Mutating a minibinder against alkylmercury lyase

The target is alkylmercury lyase from Micrococcales.

Target sequence: MRIEVLYFEGCPNSAEACQRTEVALAALGWGKVAVHMREMRTAEDTKGTPFAGSPTISVDGRDIFPGANPASDLSCRIYQTPNGVAGLPTVDQLKEALINTGL

Starting binder sequence: SLALALIKRKRADRIAIKYSDKIQKLIKKFRDAKSKKDKEKYKKKAEKAMKEFKDFLDEMEAKGILDKEVLDYIRFVLKAQRAIIKKYS

This is the structural model for those sequences.
């Protein structure tokens, strides 16, 4: 099982996305599972990945928030949360998404 | 009322997501366009949608429907989308 945060340095929130993902994993009893940060430095880096804007969280190469349009360049992602539009998902959204991926 | 304010906020959130999605799709069409004519067509469509989105955000700010923190982030995203258009123009 490989958990990644795909990010672009030009967009905020990558460190907090990692932290929230770690919190969500710990809450599910998977606190020993590492979260790998993967930088998208060029448009080419996004090819063959589920990158849909920074940050994108993936498990085994699949975006845990399906339905987003894959990005073909370095862009910032917008999430719809219960608290409104934001630049990253809530911990509760991450927990639900991780469960739905079969972890 | 608080219920009405929440309904307006949720509607504004949905509209913002639709604009962002539309713009992202148009930028992809712009980058993928095979002819100069099609490339210019999708560039103009993307720029029009970006202007409409900006005007929408200005309205949401003026009416107090979206807060400053949300607006600042979305405007940053829009600025990044404009930079992609410039990069590949």
């Amino acid at each position: 099982m490989r958990i990644e945060v795909l990010y672009f340095e030009g967009c905020p929130n990558s460190a907090e996305a990692c932290q929230r993902t770690e919190v969500a994993l710990a809450a599910l009893g998977w606190g020993k599972v590492a979260v790998h940060m993967r930088e998208m430095r060029t448009a080419e880096d996004t090819k063959g990945t589920p990158f849909a804007g920074s940050p994108t969280i993936s498990v085994d190469g699949r975006d845990i928030f399906p339905g987003a349009n894959p990005a073909s360049d370095l862009s910032c992602r917008i999430y719809q949360t219960p608290n409104g539009v934001a630049g990253l998902p809530t911990v509760d959204q991450l927990k639900e998404a991780l469960i739905n991926t079969g972890l | 009322s608080l219920a009405l304010a929440l309904i307006k906020r949720k509607r504004a959130d949905r509209i913002a997501i639709k604009y962002s999605d539309k713009i992202q799709k148009l930028i992809k069409k712009f980058r993928d366009a095979k002819s100069k004519k099609d490339k210019e067509k999708y560039k103009k469509k993307a720029e029009k949608a970006m202007k409409e989105f900006k005007d929408f955000l200005d309205e949401m700010e003026a009416k107090g429907i979206l807060d400053k923190e949300v607006l600042d982030y979305i405007r940053f995203v829009l600025k990044a989308q404009r930079a992609i258009i410039k990069k590949y123009s």

All structures and effects on binding are a prediction model's presumably reasonable guesses, not measurements.

1. Are Y73L and I84R together tolerated without loss of affinity? Prediction: No, much affinity is lost relative to the starting design, which is the first reference. In its third helix, Tyr73 packs against target Pro12, Ala86 and Gly87 and hydrogen bonds to the backbone of target Arg77, while Ile84 rests on target Asp73. The mutant cannot be placed reliably on the target, and neither mutation can be blamed alone.

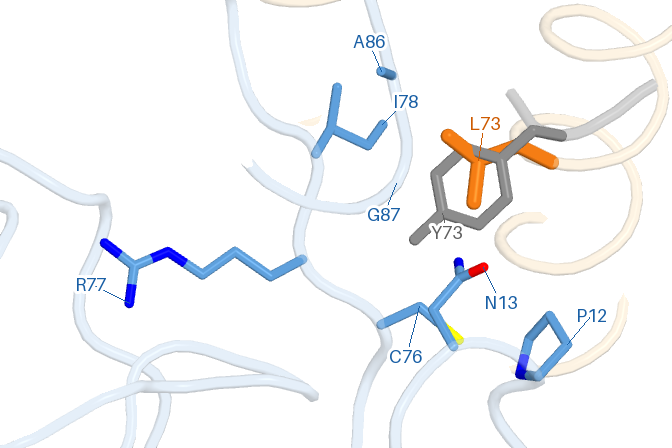
Y73L near target Pro12, Arg77 and Ala86, with the old side chain gray, the new one orange and target residues blue. These views use one predicted model apiece and draw its polar contacts as dashes; some don't hold up in repeat predictions, and the text doesn't count them.

2. How does a mutant with R9H and Y73Q compare with the reference? Prediction: It probably underperforms by a wide margin. Binder Arg9, in the first helix, hydrogen bonds to the backbone of target Asn83, so this pair alters contacts on two helices. No dependable binding arrangement emerges. Replacing binder Tyr73 is common to both mutants so far, which makes it the suspect.

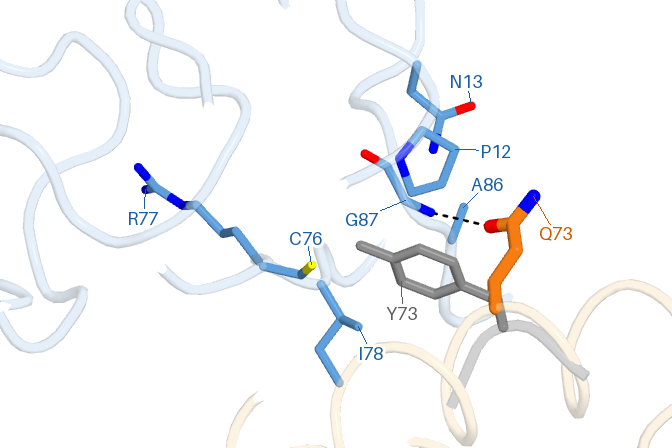
Y73Q beside target Pro12, Arg77, Ala86 and Gly87.

3. If Y73E alone is made, is the binder stronger or weaker? Prediction: Much weaker. Changing binder Tyr73 is enough by itself to leave the binder's placement uncertain. Glutamate presumably suits this site poorly because it removes a broad ring and brings a charge toward the nonpolar target residues Pro12 and Ala86.

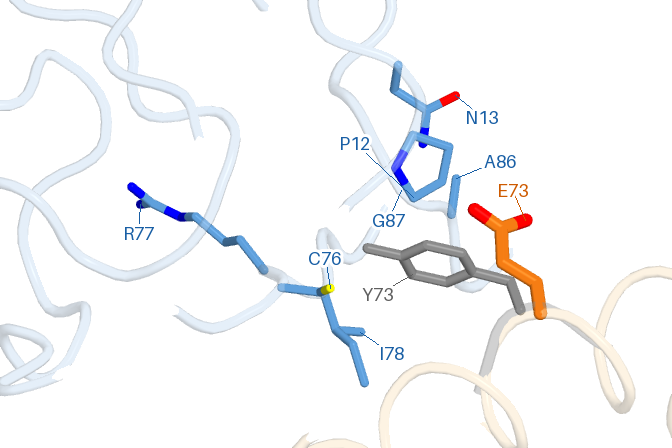
Y73E laid onto the reference pose, near target Pro12, Arg77 and Ala86.

4. What is the verdict on Y73I? Prediction: Detrimental. Binder Ile73 still touches target Ala86, but lacks the tyrosine's contacts with target Pro12, Gly87 and Arg77. Hydrophobicity alone appears insufficient, as a short, branched side chain cannot span the surface that a ring covers.

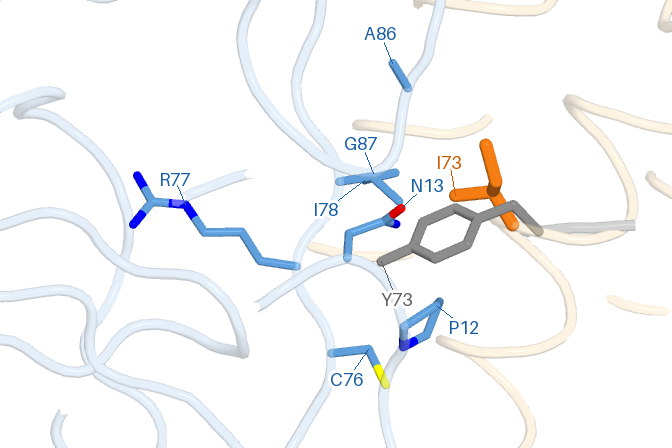
Y73I with target Pro12, Arg77, Ala86 and Gly87.

5. What verdict would you give R14A with V70F? Prediction: Unfavourable; binding goes down. Binder Ala14 gives up a marginal contact with target Gln80. In the third helix, Phe70 reaches target Ile78 and Ala86 as well as Val85, the valine's partner. Binder Tyr73 gains contacts, but binder Ile74 and Val77 lose packing and Lys87 loses its salt bridge to target Asp73. The bulky ring may shift the helix, although the two mutations are not separated.

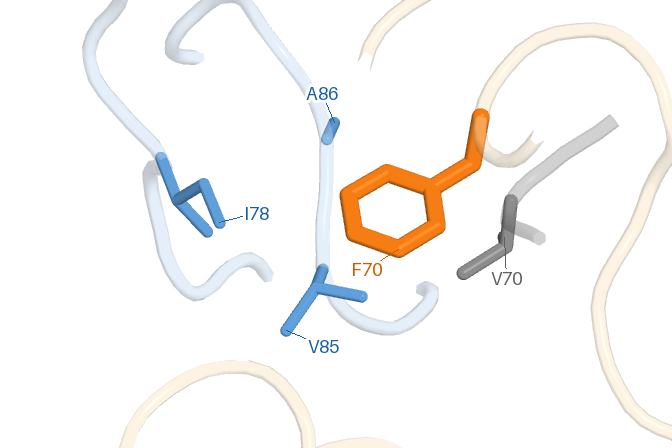
V70F against target Ile78, Val85 and Ala86.

6. Is Q24D expected to increase affinity? Prediction: Yes, an increase is expected, and this mutant becomes the reference. Binder Gln24, in the first helix, hydrogen bonds to the backbone of target Asn69, whereas Asp24 has no lasting partner. Elsewhere, binder Phe76 gains target Phe8, while binder Val70 and Ile74 loosen from target Val85. These contacts do not clearly explain the gain.

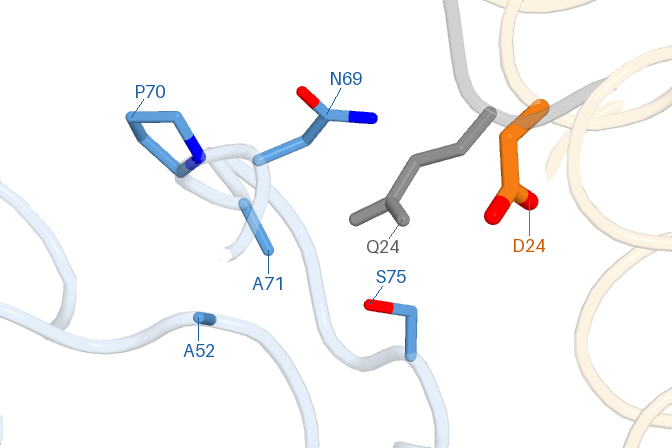
Q24D near target Asn69, Pro70 and Ala71.

7. Is V70S tolerated without loss of affinity? Prediction: Yes, with affinity about unchanged, so the reference stays. Binder Val70 now only grazes target Val85, and the serine hydroxyl hydrogen bonds to that residue's backbone. Contacts gained at target Gln80 and Ile78 may be offset by those lost at target Ser72, Phe8 and Asp73.

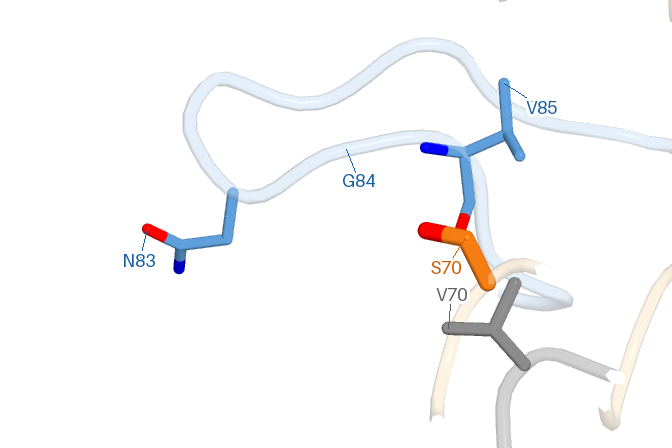
V70S beside target Asn83, Gly84 and Val85.

8. How does D13A fare against the reference? Prediction: It probably underperforms. Binder Asp13, in the first helix, lies against target Gly84 and Val85. Alanine keeps both and adds target Gln80. Other first-helix contacts appear too, but binder Ile17 leaves target Val85 and binder Phe76 leaves target Phe8. The cause of the decline is unclear, and new contacts evidently do not guarantee a better design.

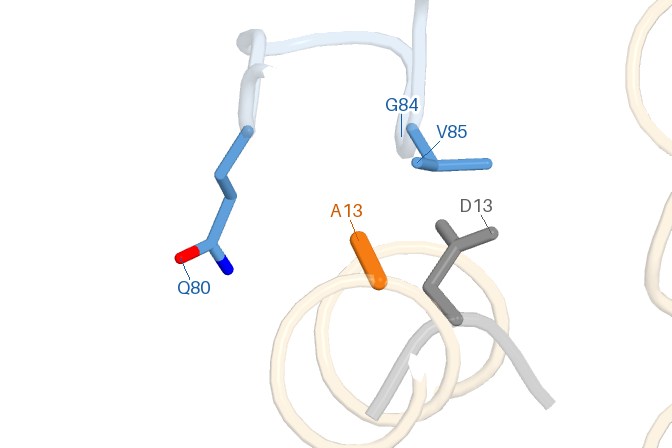
D13A with target Gln80, Gly84 and Val85.

9. If I84R is made on its own, would you call the binder stronger or weaker? Prediction: Stronger, and the mutation is carried forward. Binder Ile84 only packs against target Asp73, whereas Arg84 forms a salt bridge with it and rests on target Ser75. Binder Lys87 gives up its own bridge, while binder Ile17 and Ile74 gain packing on target Ile78. A polar side chain plausibly suits this acidic loop better than a hydrocarbon. The result also points to Y73L as the liability in the first mutant.

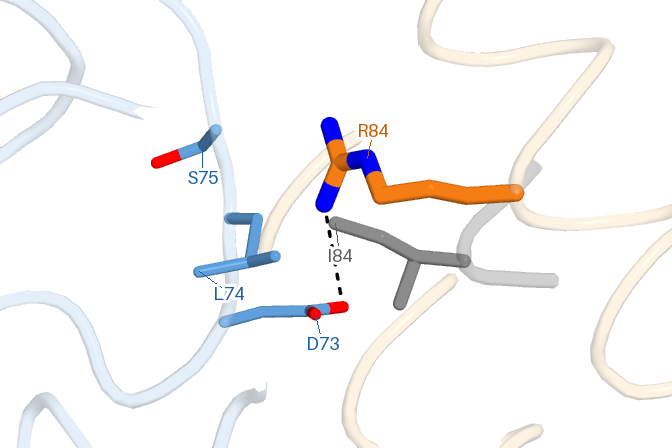
I84R beside target Asp73, Leu74 and Ser75.

10. What is the verdict on V77I with A80H? Prediction: Beneficial, and both join the reference. In the binder's third helix, Ile77 keeps the valine's contact with target Cys76 and extends to target Ile78. Binder Ala80 scarcely reaches target Cys76, but His80 packs against it and target Phe8, and hydrogen bonds to the backbone of target Leu74. The larger side chains seem to fill unused space, though neither can take the credit alone.

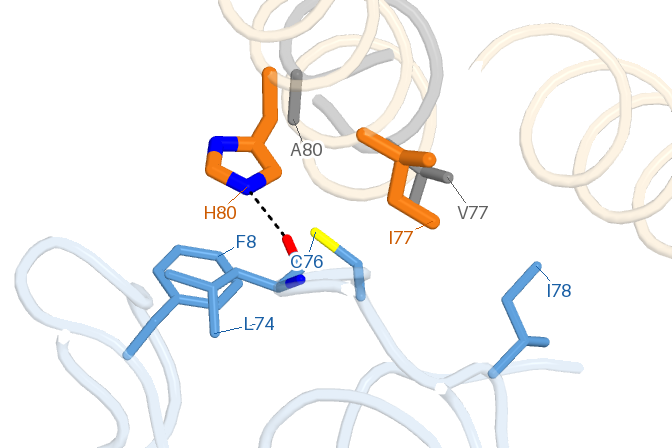
V77I and A80H with target Phe8, Leu74, Cys76 and Ile78.

11. What verdict would you give I17E with D24Y? Prediction: Unfavourable; binding falls. Binder Ile17 packs against target Gln80 and Val85, while Glu17 offers only a hydrogen bond to Gln80. Binder Tyr24 gains packing and backbone hydrogen bonds along the target loop from Ala71 to Ser75, but binder Arg84 loses touch with Ser75. Lost hydrophobic packing or competition at that loop could each be responsible.

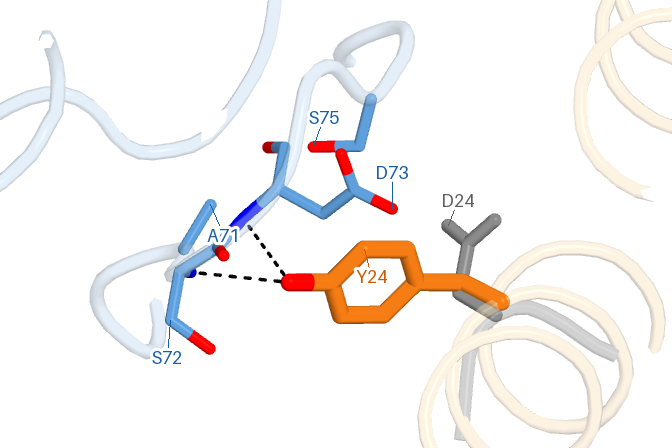
D24Y against target Ala71, Ser72, Asp73 and Ser75.

12. Is V70S expected to increase the affinity of the current reference? Prediction: No; little change is expected, and it is not kept. Binder Ser70 again replaces a faint contact with a hydrogen bond to the backbone of target Val85, this time with no changes elsewhere. Such a bond may only repay the cost of displacing water.

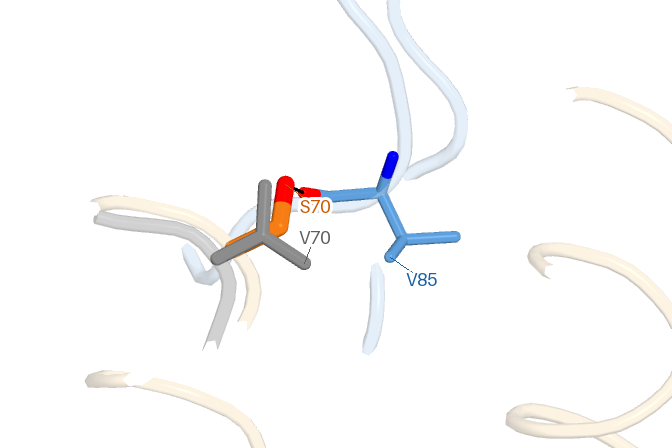
V70S next to target Val85.

13. Are S20F and R84W tolerated without loss of affinity? Prediction: No, the loss is large. Binder Phe20 packs against target Ile78, which the serine hardly reaches. Binder Trp84 lies on target Ser72 and Asp73 but cannot form the arginine's salt bridge. The first helix picks up contacts, while binder Arg31, Ile77 and Tyr88 each lose some of theirs. Added bulk may unsettle the interface, through either mutation or both.

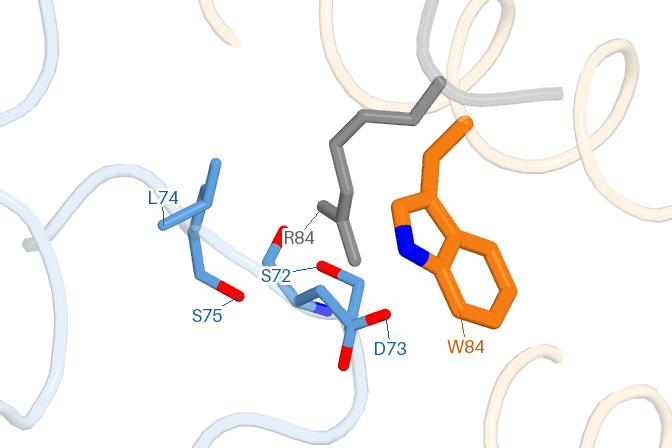
R84W near target Ser72, Asp73, Leu74 and Ser75.

14. How does Y73N compare with the reference? Prediction: It probably underperforms. Binder Asn73 hydrogen bonds to target Asn13 but makes none of the tyrosine's contacts, and binder Asp13 loses its bond to the backbone of target Val85. A small polar group seems a poor substitute for the ring's packing.

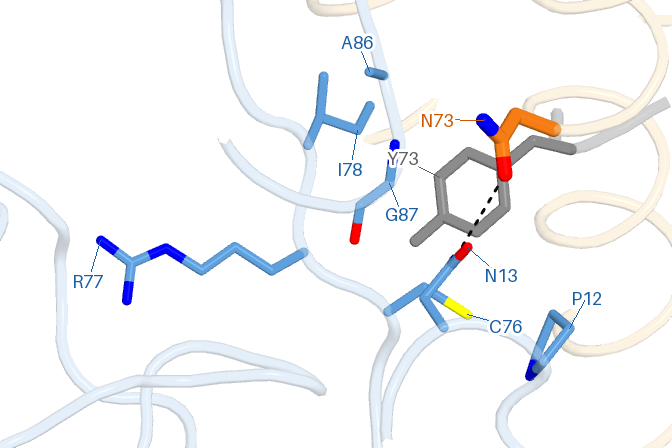
Y73N with target Pro12, Asn13, Arg77 and Ala86.

15. If H80R is made, is the binder stronger or weaker? Prediction: Neither; it is comparable, and the reference keeps His80. Binder Arg80 retains the packing on target Phe8 and the bond to the backbone of target Leu74, though not the contact with target Cys76. Reach and a hydrogen bond donor, which both side chains offer, may be what matters here.

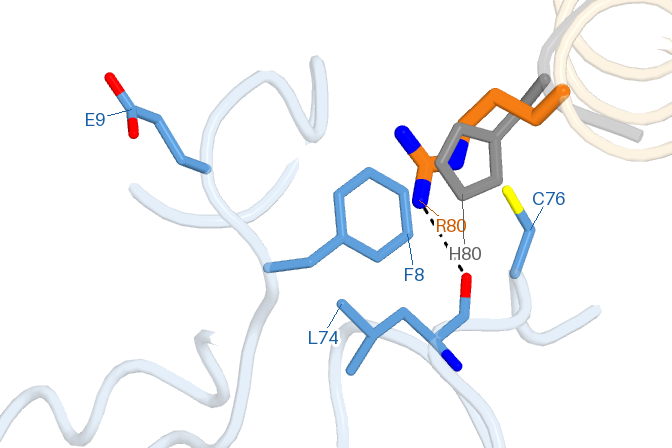
H80R beside target Phe8, Leu74 and Cys76.

16. What is the verdict on R9V with H80W? Prediction: Neutral, so neither is kept. Binder Trp80 reproduces the histidine's contacts with target Phe8, Cys76 and Leu74, as befits another ring bearing a donor. Binder Val9 loses the bond to the backbone of target Asn83. That bond looks dispensable, unless the two mutations offset each other.

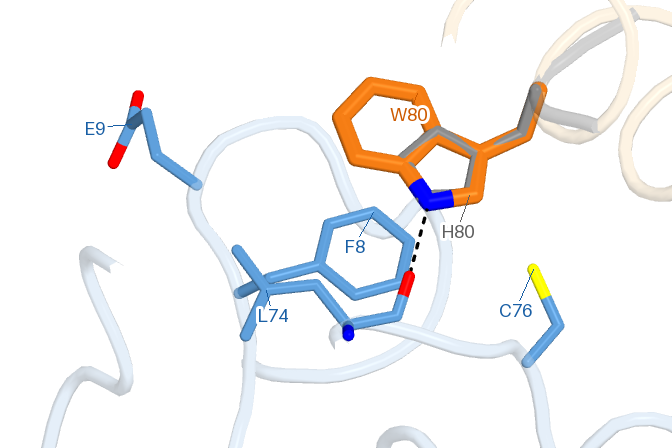
H80W with target Phe8, Leu74 and Cys76.

17. What verdict would you give F76K? Prediction: Unfavourable; binding goes down. Binder Phe76, in the third helix, sits against target Phe8, Pro12 and Cys76, whereas Lys76 finds no stable contact. Binder Tyr73 also loses target Pro12, and binder Asp13 its bond to target Val85. This nonpolar patch presumably prefers a ring to a flexible, charged chain.

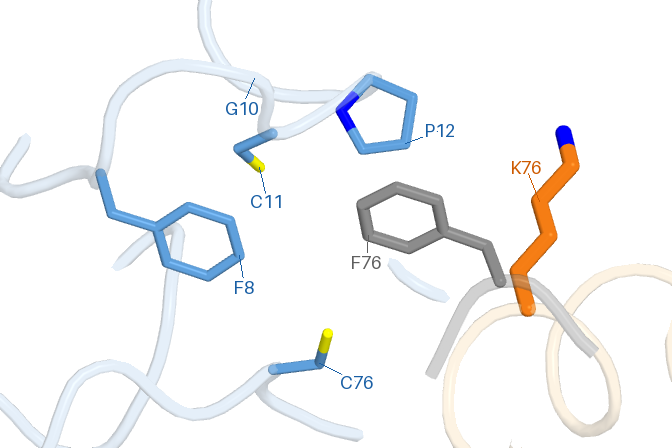
F76K near target Phe8, Pro12 and Cys76.

18. Is R84H expected to increase affinity? Prediction: No; affinity stays about level, and the reference keeps Arg84. Binder His84 packs against target Leu74 in place of the arginine's contacts with target Asp73 and Ser75. The salt bridge therefore seems optional, since another polar residue does as well with different packing.

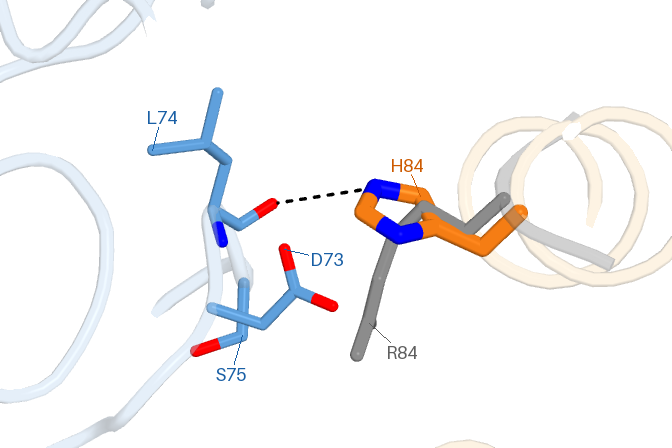
R84H beside target Asp73, Leu74 and Ser75.

19. Is Y73F tolerated without loss of affinity? Prediction: Yes, with affinity about unchanged, and the reference stays. Binder Phe73 keeps target Ala86 and Gly87, trades target Pro12 for Ile78, and lacks the bond to the backbone of target Arg77. Since every nonaromatic replacement tried here fares worse, the ring appears to matter more than the hydroxyl.

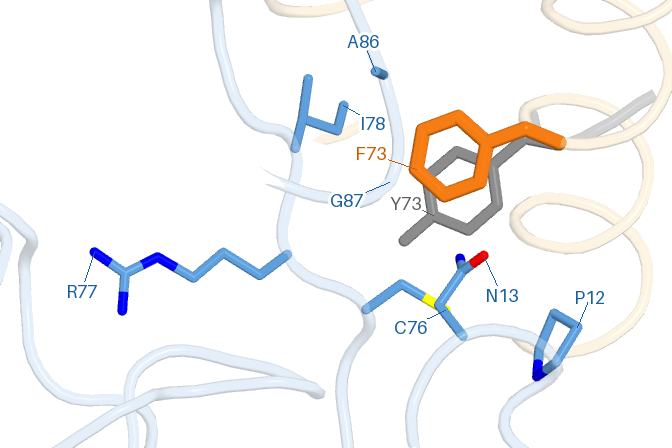
Y73F with target Arg77, Ile78, Ala86 and Gly87.

The best design overall is mutant 10, which carries Q24D, V77I, A80H and I84R and is predicted to bind far better than the start, with a confidently modelled interface.

Final sequence: SLALALIKRKRADRIAIKYSDKIDKLIKKFRDAKSKKDKEKYKKKAEKAMKEFKDFLDEMEAKGILDKEVLDYIRFILKHQRARIKKYS

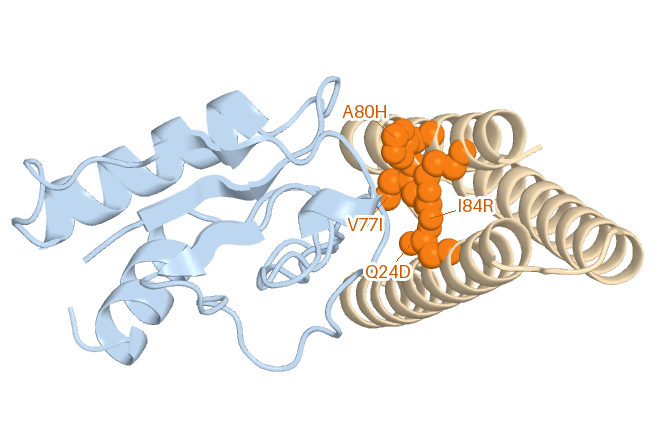
The final complex, with the target pale blue, the binder pale orange and side chains that differ from the start as orange spheres.

The predictions favor a binder whose third helix lays aromatic rings against the target's loops: tyrosine or phenylalanine at binder position 73, over target Ala86 and Gly87, and phenylalanine at 76, over target Phe8, Pro12 and Cys76. Further along, they favor Ile77 together with a sizeable hydrogen bond donor at 80, where histidine, arginine and tryptophan all reach target Phe8 and the Leu74 backbone. Binder position 84 does best with arginine or histidine, near target Asp73, which binder Arg31 and Tyr88 also engage.

On the binder's first helix, the predictions favor keeping Asp13 and Ile17 against the target loop around Val85, and aspartate over glutamine at 24. They disfavor nonaromatic residues at binder position 73, lysine at 76 and alanine at 13. Large aromatic residues at binder positions 20, 24, 70 and 84 also warrant caution, although each appears only alongside a second mutation.